Engineer: What is the target, and what is its site like?

Analyst: It is a DUF86 domain-containing protein from Eubacteriales, possibly just one domain of it. The site is mostly helical and mixes charged, polar and hydrophobic side chains.

Engineer: The target sequence is: MMVADVELIRGKLTELETYVRELENLQAYTLDELRTNLPRLWSVIHGLQLSIQILLDVGNHLLADLGVKARDYTEIIDKLGEMGVLPAEFAEEIRGMAGFRNVLVHGYASLDIARVHQTLHNNLNDFLKFAHHRASGSR

The starting binder, an antibody Fv, is: VH: EVQLLESGGGLVQPGGSLRLSCAASGFIFSYSTMSWVRQAPGKGLEWVSAIKDNGRSTYYADSVKGRFTISRDNSKNTLYLQMNSLRDEDTAVYYCAKDPYLWGGELEYDWGQGTLVTVSS VL: DIQMTQSPSSLSASVGDRVTITCQASQDVYKFLNWYQQRPGKAPKLLIFEATNLQTGVPSRFSGSGSGTDFTFTISSLQPEDIATYYCQQHFDYPFTFGQGTKLEIK

The two are predicted to dock like this:
């Protein structure tokens, strides 16, 4: 990885951590508030969408450094686990991010708002694990 | 293979204290939310407490709030439950559990074998 | 804490019977309701998650329905191996409380 590429990745991971902190502030919203207040729902959806996109973009960049190509978003996560960039167990646990991101982008009219709320409250730390795993060198 | 082994149970008098431990292996402990669930003899399951993978967010059932403290030591892969001001109704088998780690998916715990706590005069 | 009330507390039925167990939450838990089977001396086993979804490897005679505060668990044709205690659990908000359990026996 070139020095410029390392700083780009670090910058993206810092941005991810910032988005996660903002999403943590949004955990104050109840499910009923998300169902009845469209701007609040949009903030949560967009924050989640952006956070997942950064993770996938960083992941794909790391695979490219290894000479590995992924055909879709799920394959990015699976390949990160297979190549040892992420622990295999962690990659398996987060692979659902790709499908969730596709729903947020393409299918929000059929979006399960209850699942969005659950994800907001229970899964934000997975973004931090991704960022810290890369920074700590632990694999 | 997830393995959870509870220890520290025993006989204690009402008003006493006891500290339970749960040794974990076969998974990345620091990535997992961990829980305590208890079952009194001949009775149903009762959720007791949980500690999130961030190490800071802790949750307690009303029946134990203020008396029990959940904690974890990620360097030792160990979950703890400090139980103070014990009462007769705290008599139970205490199970350590690994909470599921899924994005928008199914919820499946991994359970330990349990350790018996008996609170009796 | 969200109170979970199961009914009945115990049940005796014959092989082949349809068995129904109900669970009521003290407040709205939406779809976040699980059903567990616990055999004596064993850890609980997840059967149904999010009210209606059958866990992988669970026989199709088991089903769940409901949302909000009222939930139903059904065994369409009781088998001898279904002797166990069954629990509902809300997984909407901490503490993730259980129902008191339903002890199922075969006549």

How should I read the results?

Analyst: Every structure is computed, and every change in binding reflects a model's assessment of the interface rather than a measurement. Numbering runs sequentially along each chain, with VH and VL marking binder residues. Each step is compared with the parent, the best design so far. The starting Fv has no reliable predicted placement on the target.

Engineer: What does VH Y31A+W103T do?

Analyst: It is predicted to be harmful, so the parent stays. It removes aromatic side chains from CDR-H1 and CDR-H3, but neither design docks convincingly, so no contact explains the result.

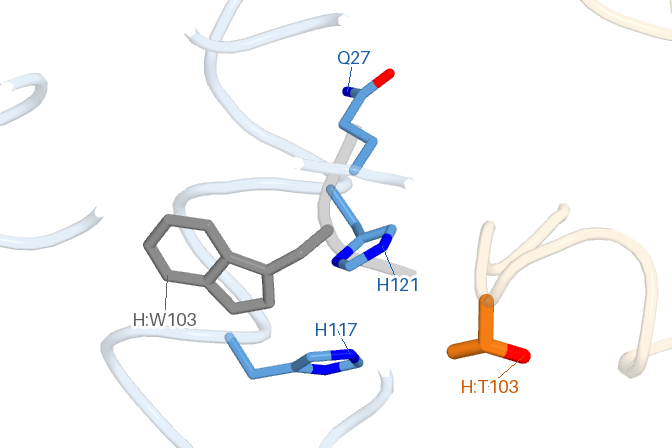
VH W103T near target Gln27, His117 and His121, with the old binder overlaid on the new pose, the old side chain gray, the new one orange and target residues blue. Throughout, dashed lines are the polar contacts of just the one model drawn; only those that persist from model to model count as bonds in the text.

Engineer: And VH Y31T+N54Y?

Analyst: The modelled interface deteriorates, and the pair is dropped. CDR-H1 loses a ring and CDR-H2 gains one, while the placement remains too uncertain to interpret.

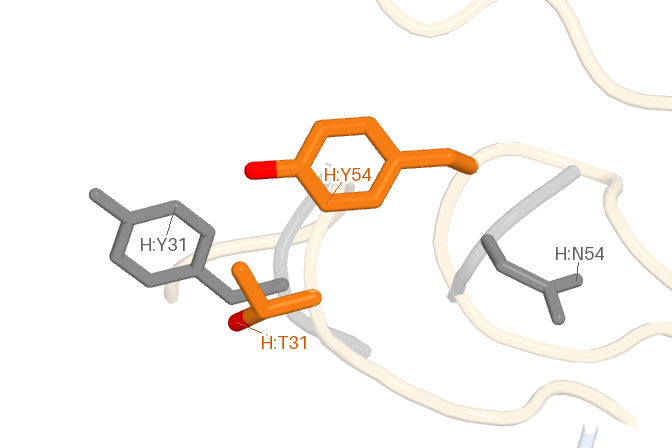
VH Y31T+N54Y, with the old binder overlaid on the new pose and no target residue near enough to draw.

Engineer: How about VH D53N with VL Y30N?

Analyst: They are predicted to weaken binding and are not kept. Neutral amides replace an acid in CDR-H2 and a ring in CDR-L1, again with no trustworthy contacts to compare.

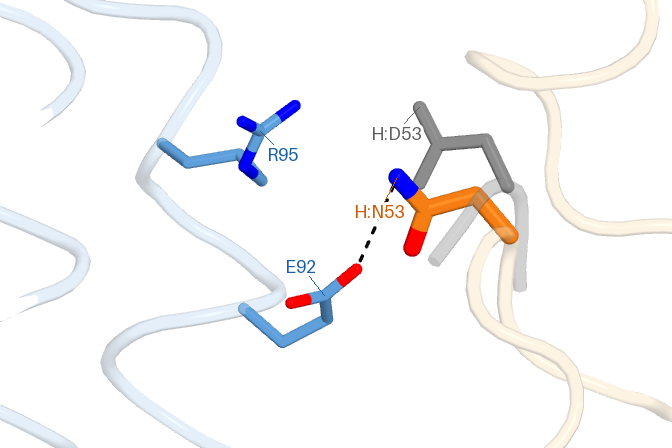
VH D53N near target Glu92 and Arg95, with the old binder overlaid on the new pose.

Engineer: What happens with VL Y30D?

Analyst: The modelled interface improves, and this becomes the parent. The Fv now has a credible pose, in which VL Asp30 forms a salt bridge with target Arg35 and rests against Ala114. It also lies near the like-charged target Asp112. Pairing with the arginine, which neither tyrosine nor asparagine can do by charge, probably outweighs that repulsion.

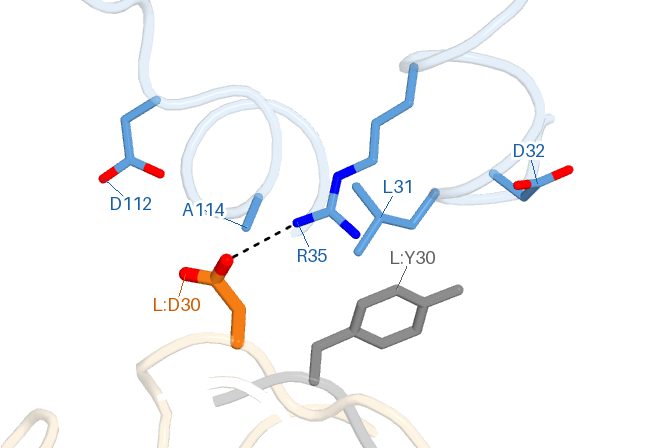
VL Y30D with target Leu31, Asp32, Arg35, Asp112 and Ala114.

Engineer: And its neighbor, VL K31Y?

Analyst: That is predicted to be helpful and is carried forward. VL Lys31 makes a salt bridge with target Asp112 but sits close to the positive Arg115. Tyrosine hydrogen-bonds to Asp112 and lies against it, so it plausibly keeps the partner while shedding the repulsion. Elsewhere, VH Asp53 gains a backbone hydrogen bond to target Asn125, and VH Tyr31 loses its bond to target His133.

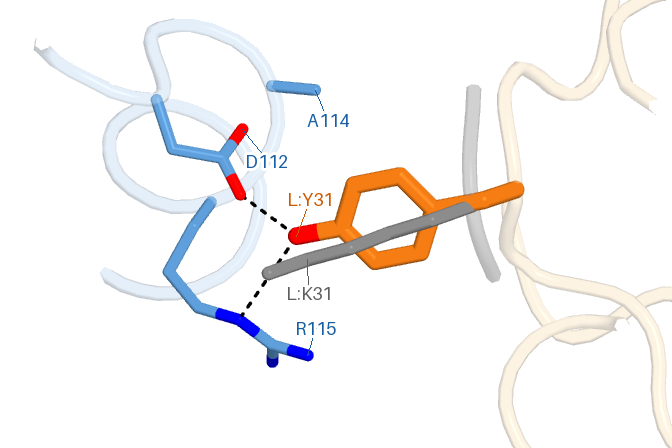
VL K31Y with target Asp112, Ala114 and Arg115.

Engineer: What about VL F32I?

Analyst: It is predicted to weaken binding greatly, so VL Phe32 stays. That CDR-L1 ring lies against target Ala114, Arg115 and Gln118, and with isoleucine the model cannot place the Fv reliably. A shorter, branched side chain is still hydrophobic but probably cannot cover the same surface.

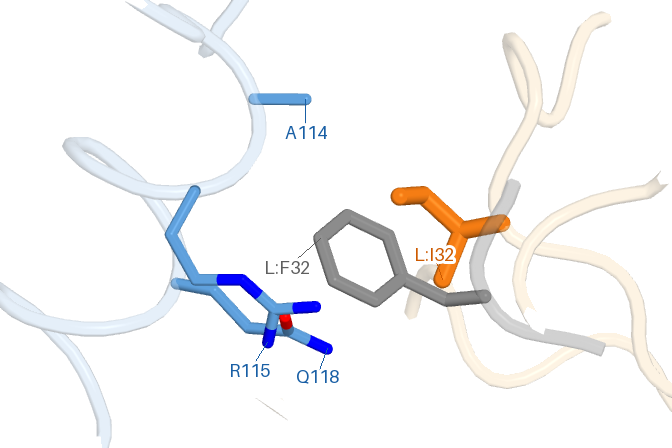
VL F32I with target Ala114, Arg115 and Gln118.

Engineer: What comes of VH Y31D?

Analyst: The modelled interface deteriorates sharply, and the mutation is discarded. VH Tyr31 nestles against target Phe90 and Lys129, with a backbone hydrogen bond to the lysine. Aspartate might seem a good partner for that charge, yet the pose becomes uncertain. The ring's packing appears to matter more, which would also fit the earlier alanine and threonine variants, though both carry other mutations.

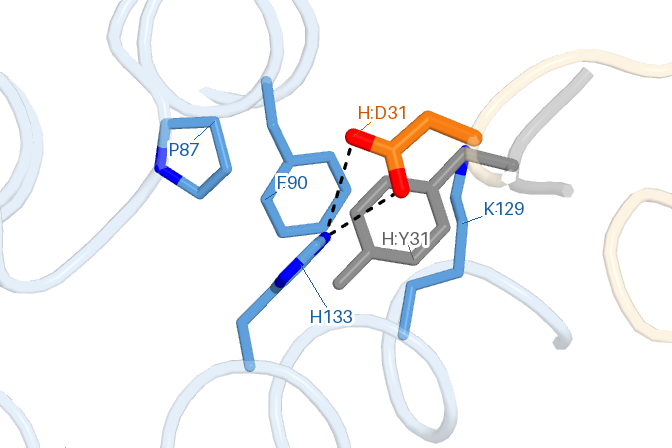
VH Y31D with target Pro87, Phe90, Lys129 and His133.

Engineer: And VH D53G?

Analyst: It is predicted to be very harmful, leaving the parent unchanged. Although close to the like-charged target Asp126, VH Asp53 forms a salt bridge with Lys129, touches both it and Asn125, and makes a backbone hydrogen bond to Asn125. With glycine there is no dependable pose, perhaps because the side-chain contacts vanish and CDR-H2 becomes more flexible.

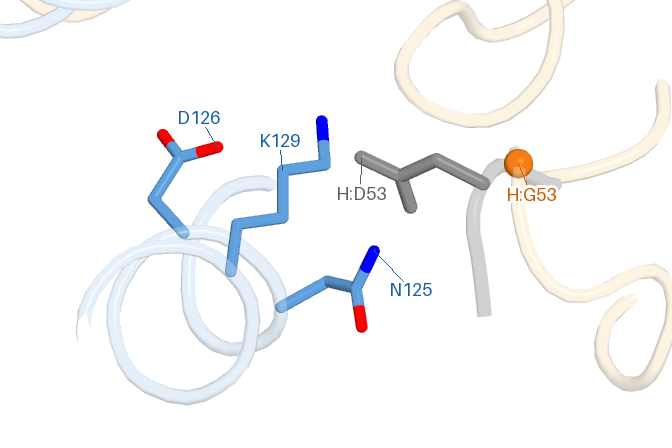
VH D53G with target Asn125, Asp126 and Lys129.

Engineer: How does VH D53E with VL Y94R fare?

Analyst: The pair is predicted to weaken binding and is set aside. VH Glu53 keeps the salt bridge and packing with target Lys129 and escapes Asp126, but loses Asn125. VL Arg94 in CDR-L3 only grazes target Asn122, as the tyrosine does. VH Tyr31 gains contact with target His133, while VH Arg56 loses a salt bridge with target Glu24. Aspartate's shorter reach may fit better, but the two mutations cannot be separated.

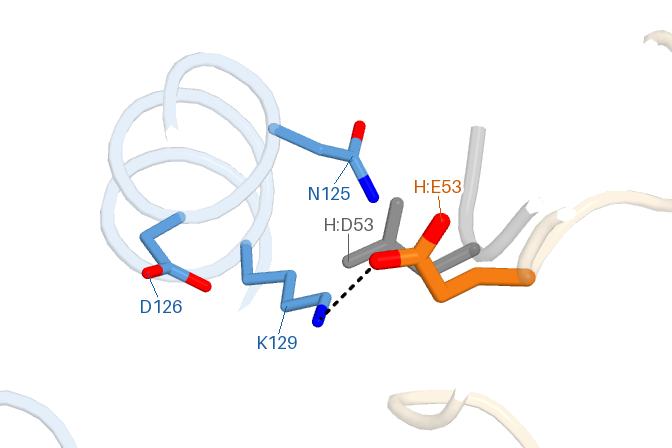
VH D53E with target Asn125, Asp126 and Lys129.

Engineer: What about VH F27R+W103F?

Analyst: The modelled interface deteriorates severely and loses its reliable pose, so neither is kept. VH Phe27 in CDR-H1 merely brushes target Glu89. VH Trp103, by contrast, sits among target Ile94, Gly96, Met97, Phe100, Thr119, Asn123 and Phe127, and hydrogen-bonds to Asp126. Phenylalanine is smaller and lacks the indole NH, making it the likelier cause, though the arginine could also disturb its own loop.

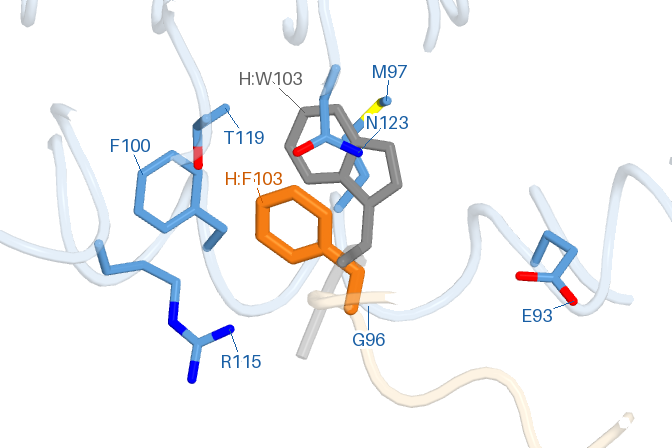
VH W103F with target Glu93, Gly96, Met97, Phe100, Arg115, Thr119 and Asn123.

Engineer: And VH G104Q+G105P?

Analyst: Together they are predicted to strengthen binding, and both join the parent. Neither CDR-H3 glycine has a consistent contact with the target. VH Gln104 now hydrogen-bonds to the backbone of target Glu92, and VH Pro105 lightly touches target Arg115, while VH Trp103 loses contact with target Gly96. The new bond may help, as may a stiffer loop, but neither mutation is tested alone.

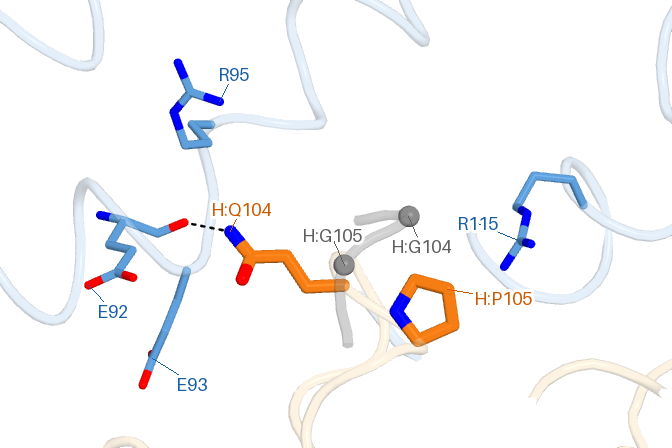
VH G104Q+G105P with target Glu92, Glu93, Arg95 and Arg115.

Engineer: What does VL F32M give?

Analyst: It is predicted to be harmful, and phenylalanine remains. In this parent the ring contacts target Ala114 and Gln118, and methionine reaches those plus Arg115. VH Leu102 also gains a backbone hydrogen bond to target Arg115, and VH Trp103 regains target Gly96, although VL Asp30 edges toward target Asp112. These contacts do not readily explain the decline. A flexible chain may simply fit less snugly than a flat ring.

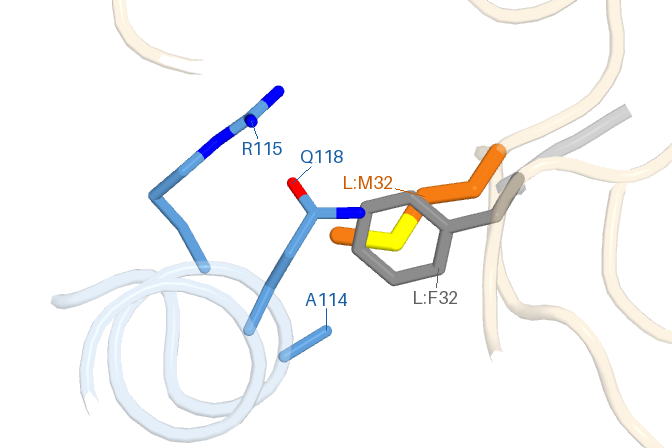
VL F32M with target Ala114, Arg115 and Gln118.

Engineer: How about VH S32H+L102F?

Analyst: The modelled interface improves, giving a new parent. VH Ser32 in CDR-H1 has no lasting target contact, whereas histidine is long enough to lie against target Glu93 and hydrogen-bond to it. In CDR-H3, VH Phe102 rests on target Asn122 just as the leucine does. The histidine makes the visible difference, but the larger ring at 102 may contribute too.

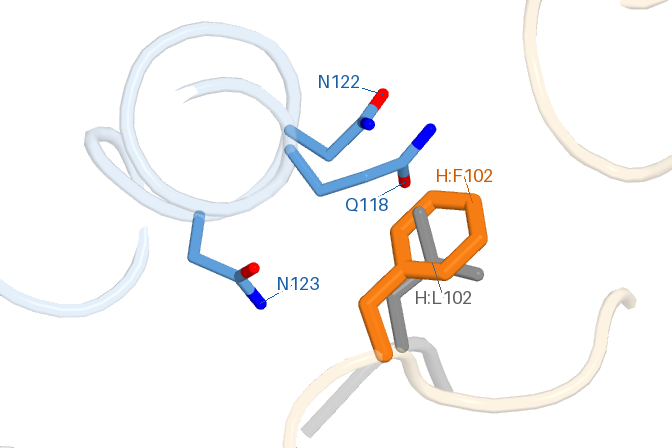
VH L102F with target Gln118, Asn122 and Asn123.

Engineer: And VH I28T+T33N?

Analyst: They are predicted to weaken binding substantially, so the parent stands. VH Ile28 makes a hydrophobic contact with target Pro87, which threonine gives up for glancing contacts with Glu89 and Glu93. VH Asn33 just reaches target Asn122, where the old threonine has no steady partner. VH Lys52 trades its hydrogen bond to Asn122 for one to the backbone of target His121, and VH Tyr31 gains one to target His133. Either the lost packing or the displaced lysine could be responsible.

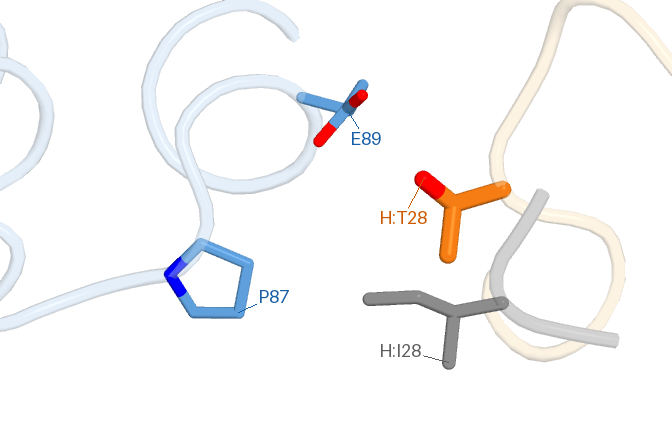
VH I28T with target Pro87 and Glu89.

Engineer: What happens with VH Y109W and VL H91Y?

Analyst: The combination is predicted to be highly harmful and is dropped. VH position 109 in CDR-H3 has no regular target contact with either ring, and VL position 91 in CDR-L3 keeps its backbone hydrogen bond to target Gln118. VH Phe102 even gains backbone bonds to target Arg115 and Asn123, and VH Ile28 reaches target Glu89. The contacts leave the loss unexplained.

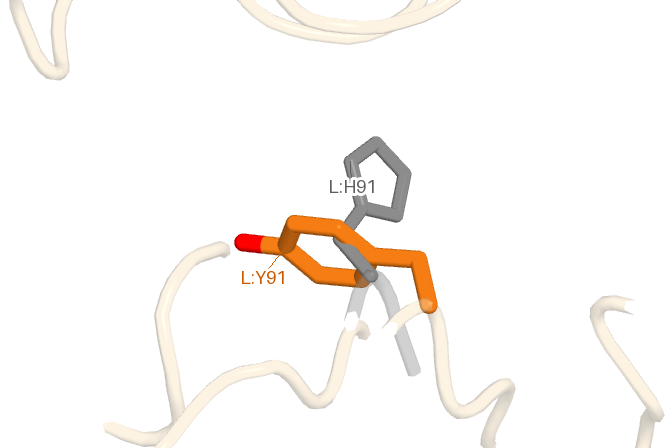
VL H91Y, with no target residue close enough to be drawn.

Engineer: And VH S57K with VL H91Y?

Analyst: The modelled interface deteriorates greatly, and neither is adopted. VH Lys57 in CDR-H2 skims target Gln27, where serine has no steady contact, and VL Tyr91 retains the backbone bond to target Gln118. Hydrogen bonds appear from VH Tyr31, Asp53 and Phe102 to target His133, Asn125 and Arg115, respectively. However, VH Tyr101 loses its bond to target Lys129, and VH Trp103 slips off target Ile94. Appearing in both of these steps makes VL H91Y suspect, perhaps through crowding within the Fv, though it is never isolated.

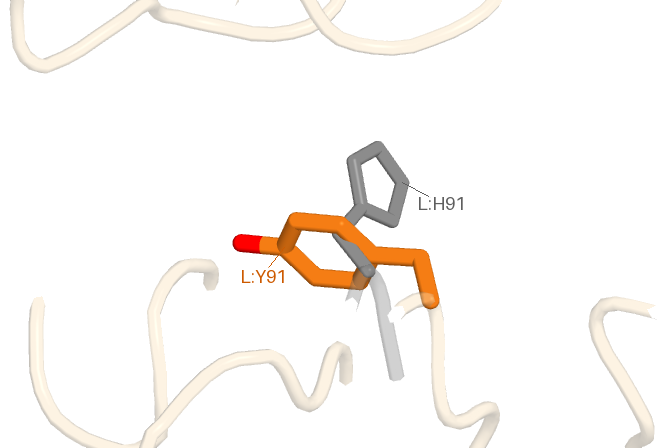
VL H91Y in this variant, with no target residue within drawing range.

Engineer: What about VL F32H?

Analyst: It is predicted to weaken binding drastically and is not kept. The parent's phenylalanine covers target Ala114, Arg115 and Gln118, while histidine's smaller, polar ring leaves the pose unresolved. Taken with isoleucine and methionine, this suggests the patch needs a side chain that is large, flat and nonpolar all at once.

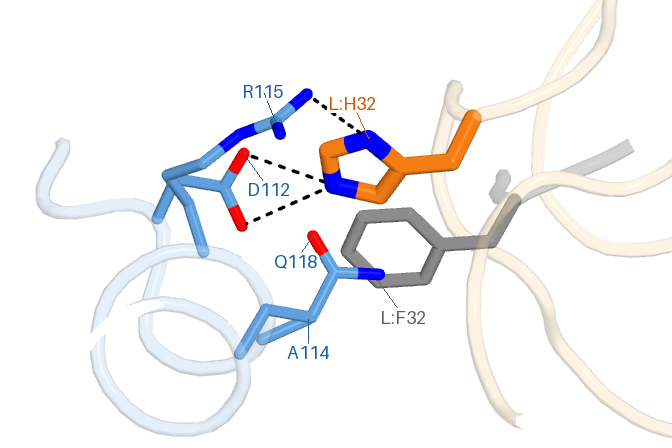
VL F32H with target Asp112, Ala114, Arg115 and Gln118.

Engineer: Which design is best overall?

Analyst: The one carrying VH S32H+L102F+G104Q+G105P and VL Y30D+K31Y. Its modelled interface is far better than the start's, though only moderately confident. Its sequence is: VH: EVQLLESGGGLVQPGGSLRLSCAASGFIFSYHTMSWVRQAPGKGLEWVSAIKDNGRSTYYADSVKGRFTISRDNSKNTLYLQMNSLRDEDTAVYYCAKDPYFWQPELEYDWGQGTLVTVSS VL: DIQMTQSPSSLSASVGDRVTITCQASQDVDYFLNWYQQRPGKAPKLLIFEATNLQTGVPSRFSGSGSGTDFTFTISSLQPEDIATYYCQQHFDYPFTFGQGTKLEIK

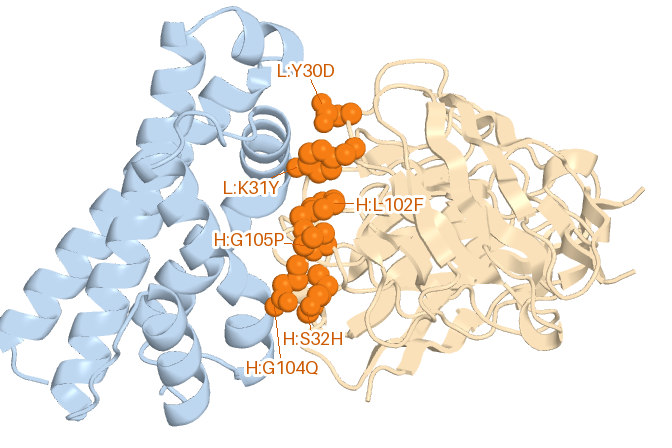
The whole final complex, with the target pale blue, the binder pale orange and side chains that differ from the start as orange spheres.

Engineer: So what does this target want from a binder?

Analyst: The predictions favor aromatic packing supported by well-placed polar groups. VH Trp103 lies against target Ile94, Met97 and Phe100 and bonds to Asp126, with VH Tyr101 bonding to Asp126 and Lys129 nearby. The clearest needs for rings are VH Tyr31, against target Phe90 and Lys129, and VL Phe32, against target Ala114, Arg115 and Gln118.

They also favor aspartates at VL 30 and VH 53, facing target Arg35 and Lys129, and a neutral hydrogen-bond donor at VL 31, between target Asp112 and Arg115. Paired mutations give weaker support to histidine at VH 32, phenylalanine at VH 102, glutamine and proline at VH 104 and 105, and keeping VH Ile28 against target Pro87. Untested salt bridges join VH Lys98 to target Glu89 and VL Glu50 to target Arg115.

The predictions argue against shrinking the key rings, stripping the side chain from VH 53 or putting lysine at VL 31, and less firmly against tyrosine at VL 91.